How side-chain swaps shaped a nanobody against cytochrome c oxidase assembly factor 6 homolog

The surface this nanobody covered on mammalian cytochrome c oxidase assembly factor 6 homolog took in the N-terminal stretch and neighbouring helical faces rich in aromatic and basic side chains. All structures and outcomes here were computed, and none was checked in the lab.

Target sequence: MAAPSMKERQACWGARDLYWRCLDDNAEDAARCQKLRSSFEASCPQQWIKYFDKRRDYLKFKEKFEAGGFQSSQSTENS

Starting nanobody: QVQLQQSGGGLVQAGGSLRLSCAASGRTDGIIAIGWFRQAPGKEREFVGGINLTEDTITYADSVRGRFTISRDDAKATVYLQMNSLKPEDTAVYYCATSNEFGDIRRPSTYSIWGQGTQVTVSS

Numbering runs sequentially along each chain rather than following an antibody scheme. At the start, the binder's CDR1 lay against target A2, Q47, W48 and Y51. CDR2 reached W13, W48, Y51, F52 and R55, while CDR3 rested on Y51 and R55. Each mutant was built from the current lead and compared with it, and every swap was in the binder.

The first mutant, G26L+R27N in CDR1, left the predicted stability of the complex about the same. Neither position held a lasting contact with the target before or after, although binder T28 stopped resting against target A2. The starting design remained the current lead.

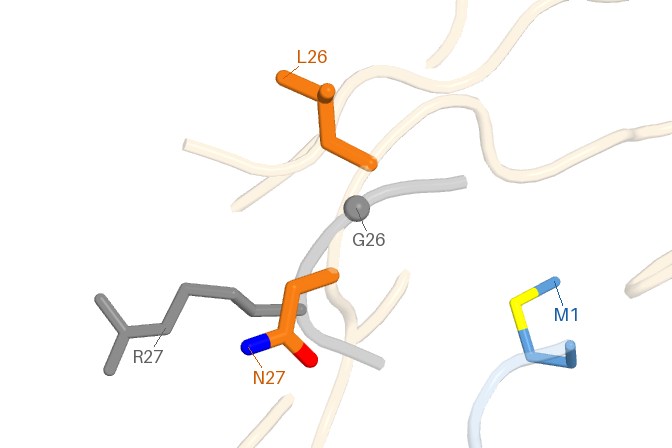
G26L+R27N near target M1, with old side chains in gray, new ones in orange and target residues in blue. Each close-up shows one of several predicted models, with close polar atoms joined by dashes; a bond that most other predictions lack is treated as absent in the text.

D56L in CDR2 was predicted to stabilize the complex. The aspartate had leaned only on target W13, whereas leucine also reached M6 and R9. Binder T28 lost its packing against A2, but the backbone of binder L53 gained a hydrogen bond to R9, and binder D74 settled against target A3 with a backbone-to-backbone hydrogen bond. A methionine, an indole ring and the hydrocarbon stem of an arginine make a fairly greasy patch, which probably suited leucine better than a short, charged group. This became the current lead.

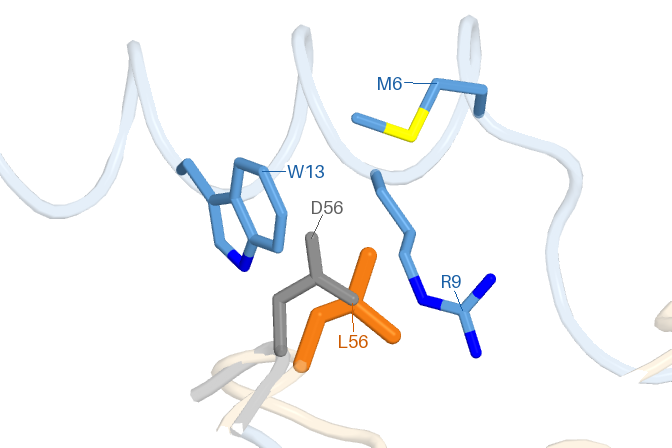
D56L beside target M6, R9 and W13.

With I31Y+N52G, the prediction was a strongly destabilized complex. In the lead, I31 in CDR1 hydrogen-bonded through its backbone to target W48, and N52 in CDR2 hydrogen-bonded to target Y51. The mutant could not be placed reliably on the target. Glycine removes the bonding amide and tyrosine adds bulk, so either swap could have been responsible.

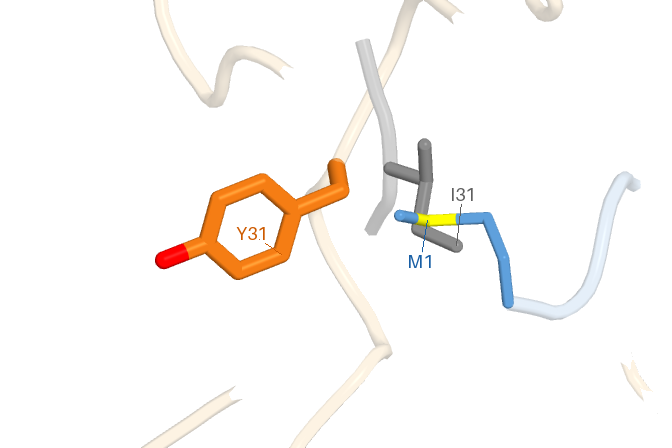
I31Y shown with target M1.

D29E+T54F was predicted to destabilize the complex severely, again leaving no trustworthy binding mode. D29 in CDR1 had made a backbone hydrogen bond to target W48. T54 in CDR2 had made one to W13 while nestling among W48, Y51 and F52. A phenyl ring may have been too large for that aromatic nook, but D29E could have contributed too.

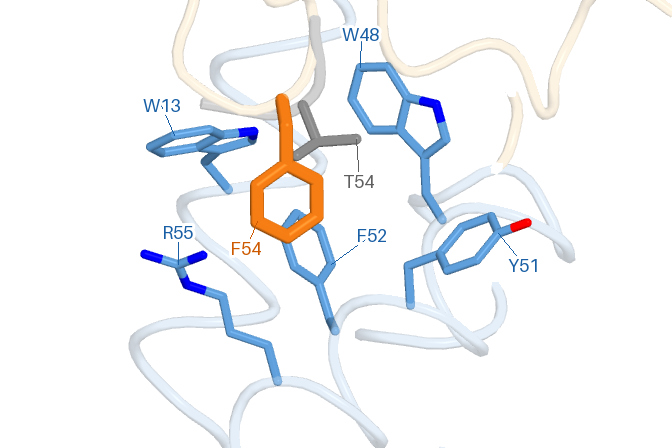
T54F among target W13, W48, Y51, F52 and R55.

G26L, this time alone, was predicted to destabilize the complex. The CDR1 glycine had only grazed target M1, and leucine found no regular partner. So small a change in contacts did not explain the result, particularly as the same swap had been tolerated alongside R27N in the starting design.

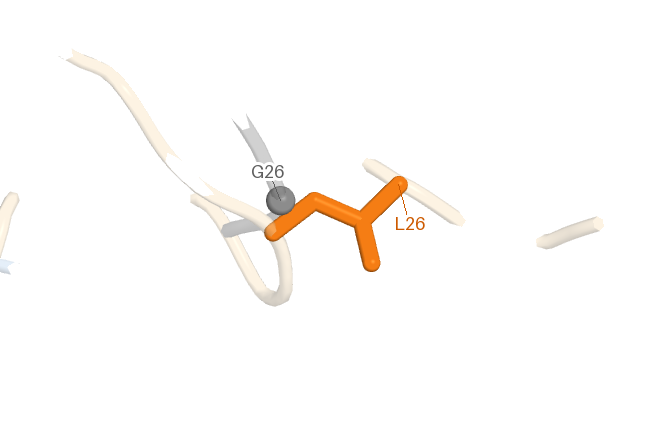
G26L, with no target residue close enough to draw.

A large predicted destabilization followed T28Y+I32V, both in CDR1. T28 had hydrogen-bonded to the backbone of target M1, and I32 had lain against W48 and Y51. No dependable arrangement emerged for the mutant. Tyrosine might have crowded the target's N-terminus, or the shorter valine might have covered the rings less well, but the pair could not separate these possibilities.

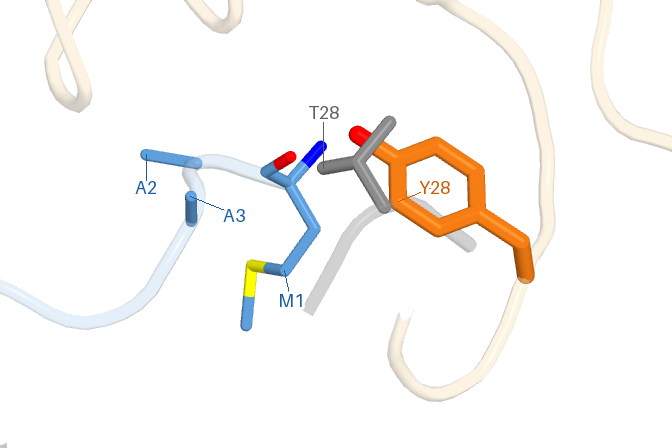
T28Y near target M1, A2 and A3, with the mutant overlaid on the earlier design's pose.

G26D+L53I was predicted to destabilize the complex. Aspartate 26 made no lasting contact, and isoleucine 53 in CDR2 kept the backbone hydrogen bond to target R9. Binder E55 gained packing against target Y51, while binder T28 lost its hydrogen bond to M1. That loss may have mattered, though it could not be assigned to either swap.

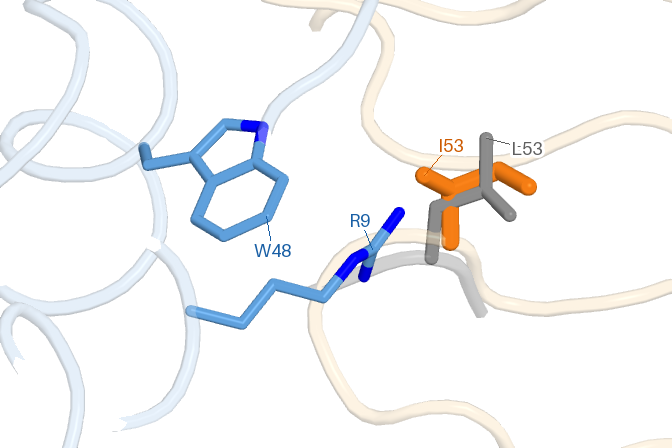
L53I beside target R9 and W48.

For T54A in CDR2, the prediction was a more stable complex. Alanine preserved the backbone hydrogen bond to target W13 and still touched W48, Y51 and F52. Binder E55 came to rest on Y51, while binder D74 gave up its packing against A3. A methyl group was apparently enough here, and it may have fitted among the rings more comfortably than a branched side chain carrying a hydroxyl. T54A joined D56L in the current lead.

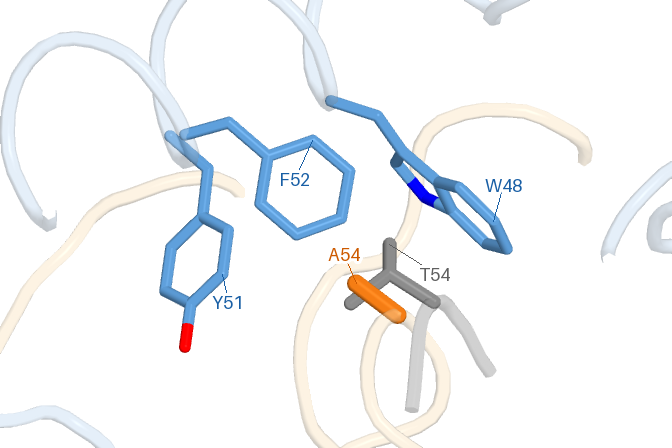
T54A against target W48, Y51 and F52.

N100S in CDR3 made essentially no difference to predicted stability. Asparagine and serine both merely brushed target Q47, which suggested a peripheral position. Binder D74 regained its packing against A3, but the mutant was not kept.

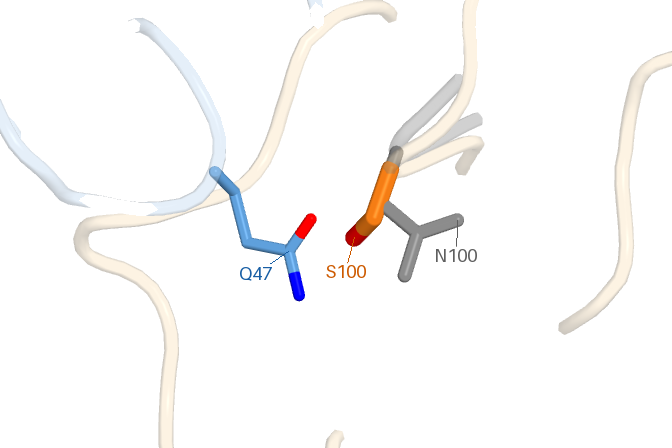
N100S near target Q47.

L56E was predicted to destabilize the complex. Glutamate held on to target W13 but let go of M6 and R9. Binder L53 lost its backbone hydrogen bond to R9 and leaned on W48 instead, much as in the starting design. An acid beside an arginine can look attractive, yet no salt bridge from position 56 appeared.

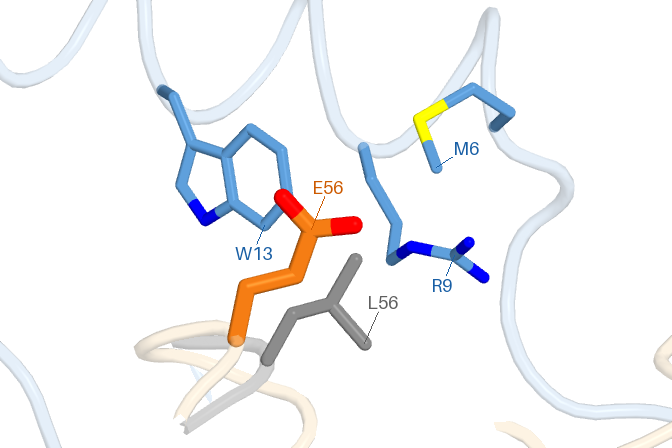
L56E with target M6, R9 and W13.

The predicted effect of L56Y was a large destabilization. Tyrosine touched target M6, R9 and W13 just as leucine had, but the hydrogen bond between binder L53 and R9 disappeared. The larger, rigid ring may have disturbed the local fit, although the contacts did not account for the size of the penalty.

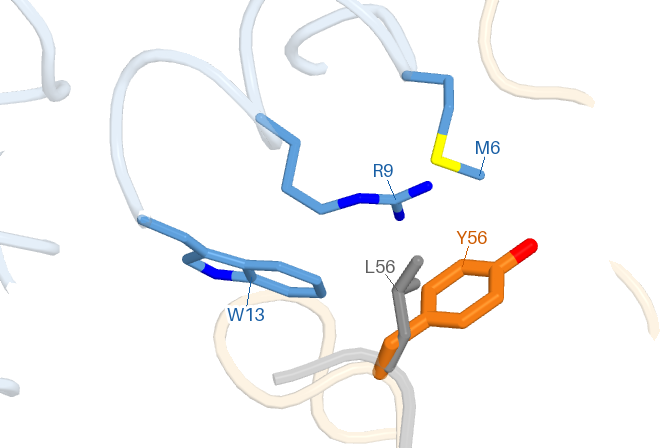
L56Y with target M6, R9 and W13.

L56Q gave a complex predicted to be less stable than the lead. Like glutamate, glutamine retained only target W13, and binder L53 again traded its R9 hydrogen bond for contact with W48. Since a neutral amide behaved like the acid, charge alone was unlikely to be the problem. The site seemed to prefer a nonpolar side chain of moderate size, and leucine stayed.

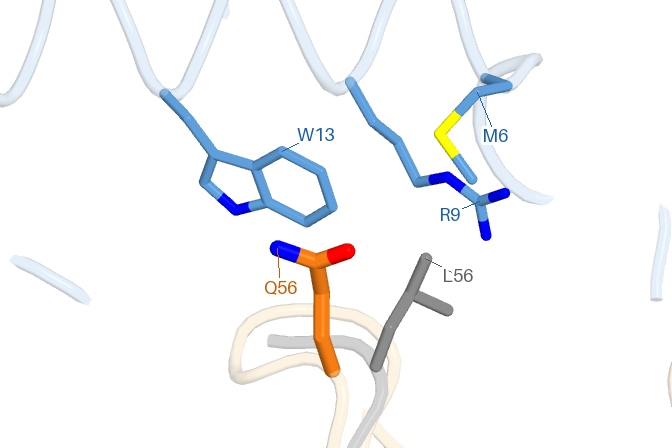
L56Q with target M6, R9 and W13.

T28I+E55D was predicted to destabilize the complex. In CDR1, isoleucine replaced the hydrogen bond to target M1 with nonpolar contact against M1 and A2. In CDR2, E55 had formed salt bridges with target R16 and R55, lain along Y51 and R55, and hydrogen-bonded to Y51. Aspartate kept only the hydrogen bond. Being one carbon shorter, it plausibly fell short of the arginines, though T28I may have shared the cost. Renewed packing of binder D74 against A3 did not compensate.

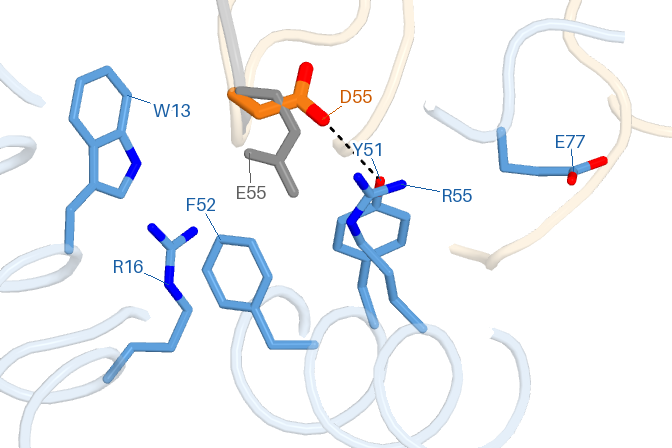
E55D amid target W13, R16, Y51, F52, R55 and E77.

Predicted stability hardly moved with I105M in CDR3. Isoleucine had skimmed S75, T76 and N78 in the target's C-terminal tail, and methionine skimmed E77 and N78. This polar stretch probably offered little to either hydrophobic side chain, and the lead was unchanged.

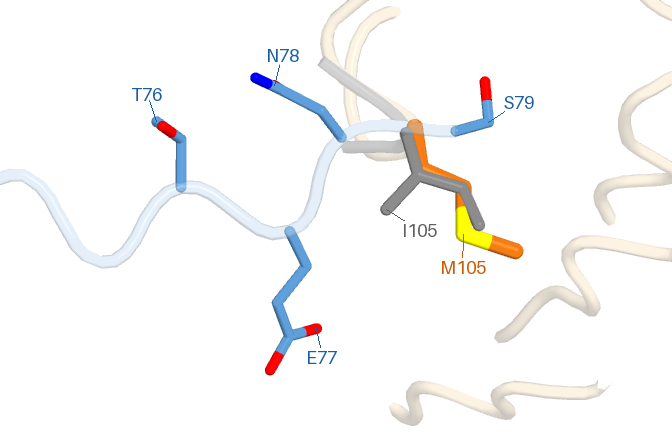
I105M near target T76, E77, N78 and S79.

E101G+F102Y in CDR3 was predicted to stabilize the complex. E101 had only a faint contact with target T76, and glycine had none that persisted. F102 had lain against target Y51, K54, R55, Y58 and S75. Tyrosine kept Y51, K54 and R55, exchanged the others for E77, and hydrogen-bonded to both R55 and E77. A hydroxyl on the ring is a natural fit for this mixed aromatic and charged surface, but glycine may also have helped by relaxing the loop or removing a negative charge near E77. Both swaps entered the current lead.

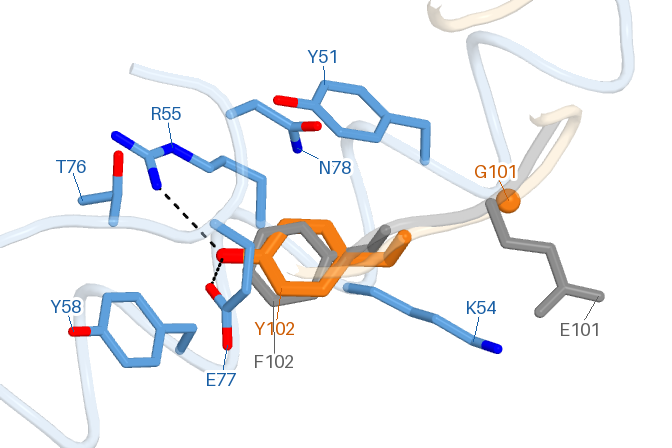
E101G+F102Y with target Y51, K54, R55, Y58, T76, E77 and N78.

T28V in CDR1 was predicted to leave the complex about as stable as before. Valine, similar in shape to threonine, gave up the hydrogen bond to the backbone of target M1 and rested against M1 and A2. That bond therefore looked replaceable, which also made E55D the likelier liability in T28I+E55D. The lead kept threonine.

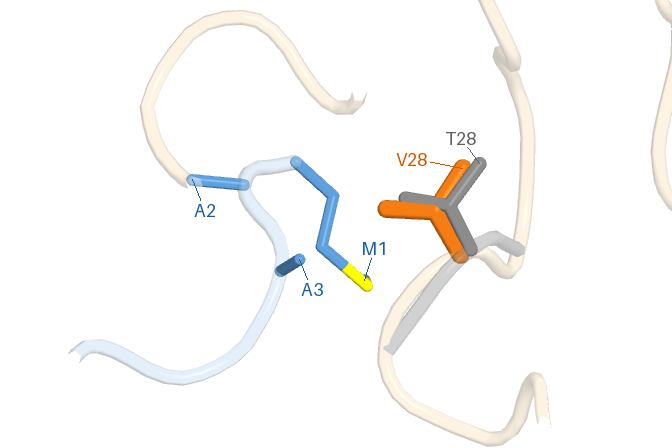
T28V beside target M1, A2 and A3.

With I58T+N100S, the complex was predicted to be destabilized. Position 58 in CDR2 had no regular target contact with either residue, and position 100 still only grazed target Q47. N100S alone had been neutral in an earlier lead, which pointed tentatively to I58T, but the contacts offered no explanation.

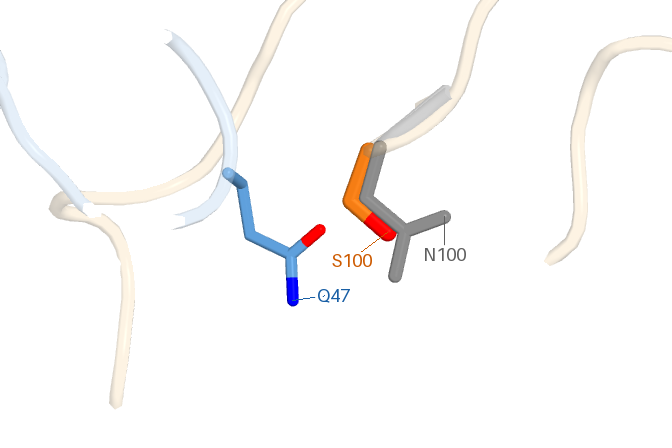
N100S shown with target Q47.

L53Y in CDR2 was predicted to destabilize the complex. Tyrosine lay against target W48, and the backbone hydrogen bond to R9 was lost. Binder L56 also came away from M6 and R9, and binder D74 lost its backbone bond to A3. The ring probably shifted this side of the interface, costing more than the aromatic contact returned.

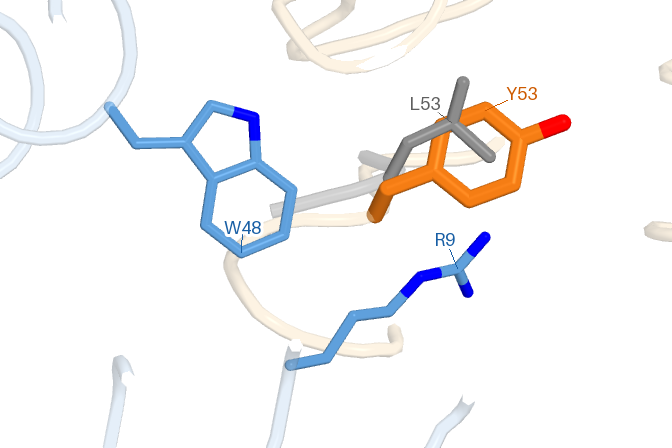
L53Y with target R9 and W48.

The best design overall carried T54A+D56L+E101G+F102Y. It was predicted to form a far more stable complex than the starting nanobody, with moderate confidence in the modelled interface.

Final nanobody: QVQLQQSGGGLVQAGGSLRLSCAASGRTDGIIAIGWFRQAPGKEREFVGGINLAELTITYADSVRGRFTISRDDAKATVYLQMNSLKPEDTAVYYCATSNGYGDIRRPSTYSIWGQGTQVTVSS

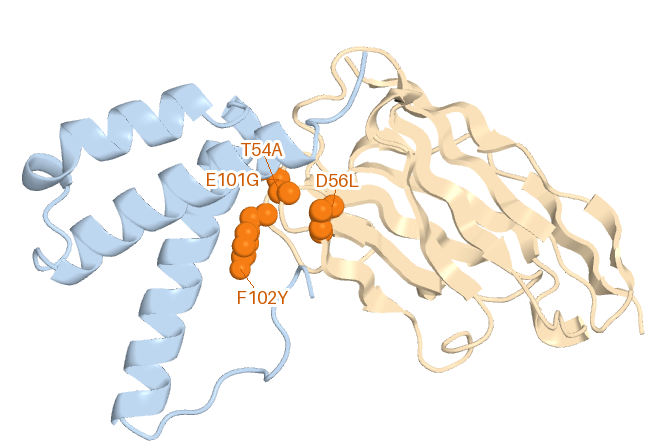
The final complex, with the target in pale blue, the binder in pale orange and the changed side chains as orange spheres.

For this target, the predictions favored a closely fitted CDR2. That meant a small alanine at binder position 54 against target W48 and Y51, a glutamate at 55 long enough to reach R55, and leucine at 56 across M6, R9 and W13. They also favored keeping L53, whose backbone bonded to R9, and pairing G101 with Y102 to engage Y51, K54, R55 and E77. Binder I31, I32 and N52 held the W48 and Y51 face in the model, and framework D74 held A3 and R9, though none was tested individually. Positions 28, 100 and 105 tolerated conservative swaps without gain. The predictions argued against acids, amides or tyrosine at 56 and tyrosine at 53 and, less certainly because those swaps came in pairs, against a shorter acid at 55 or aromatic bulk at 28, 31 and 54.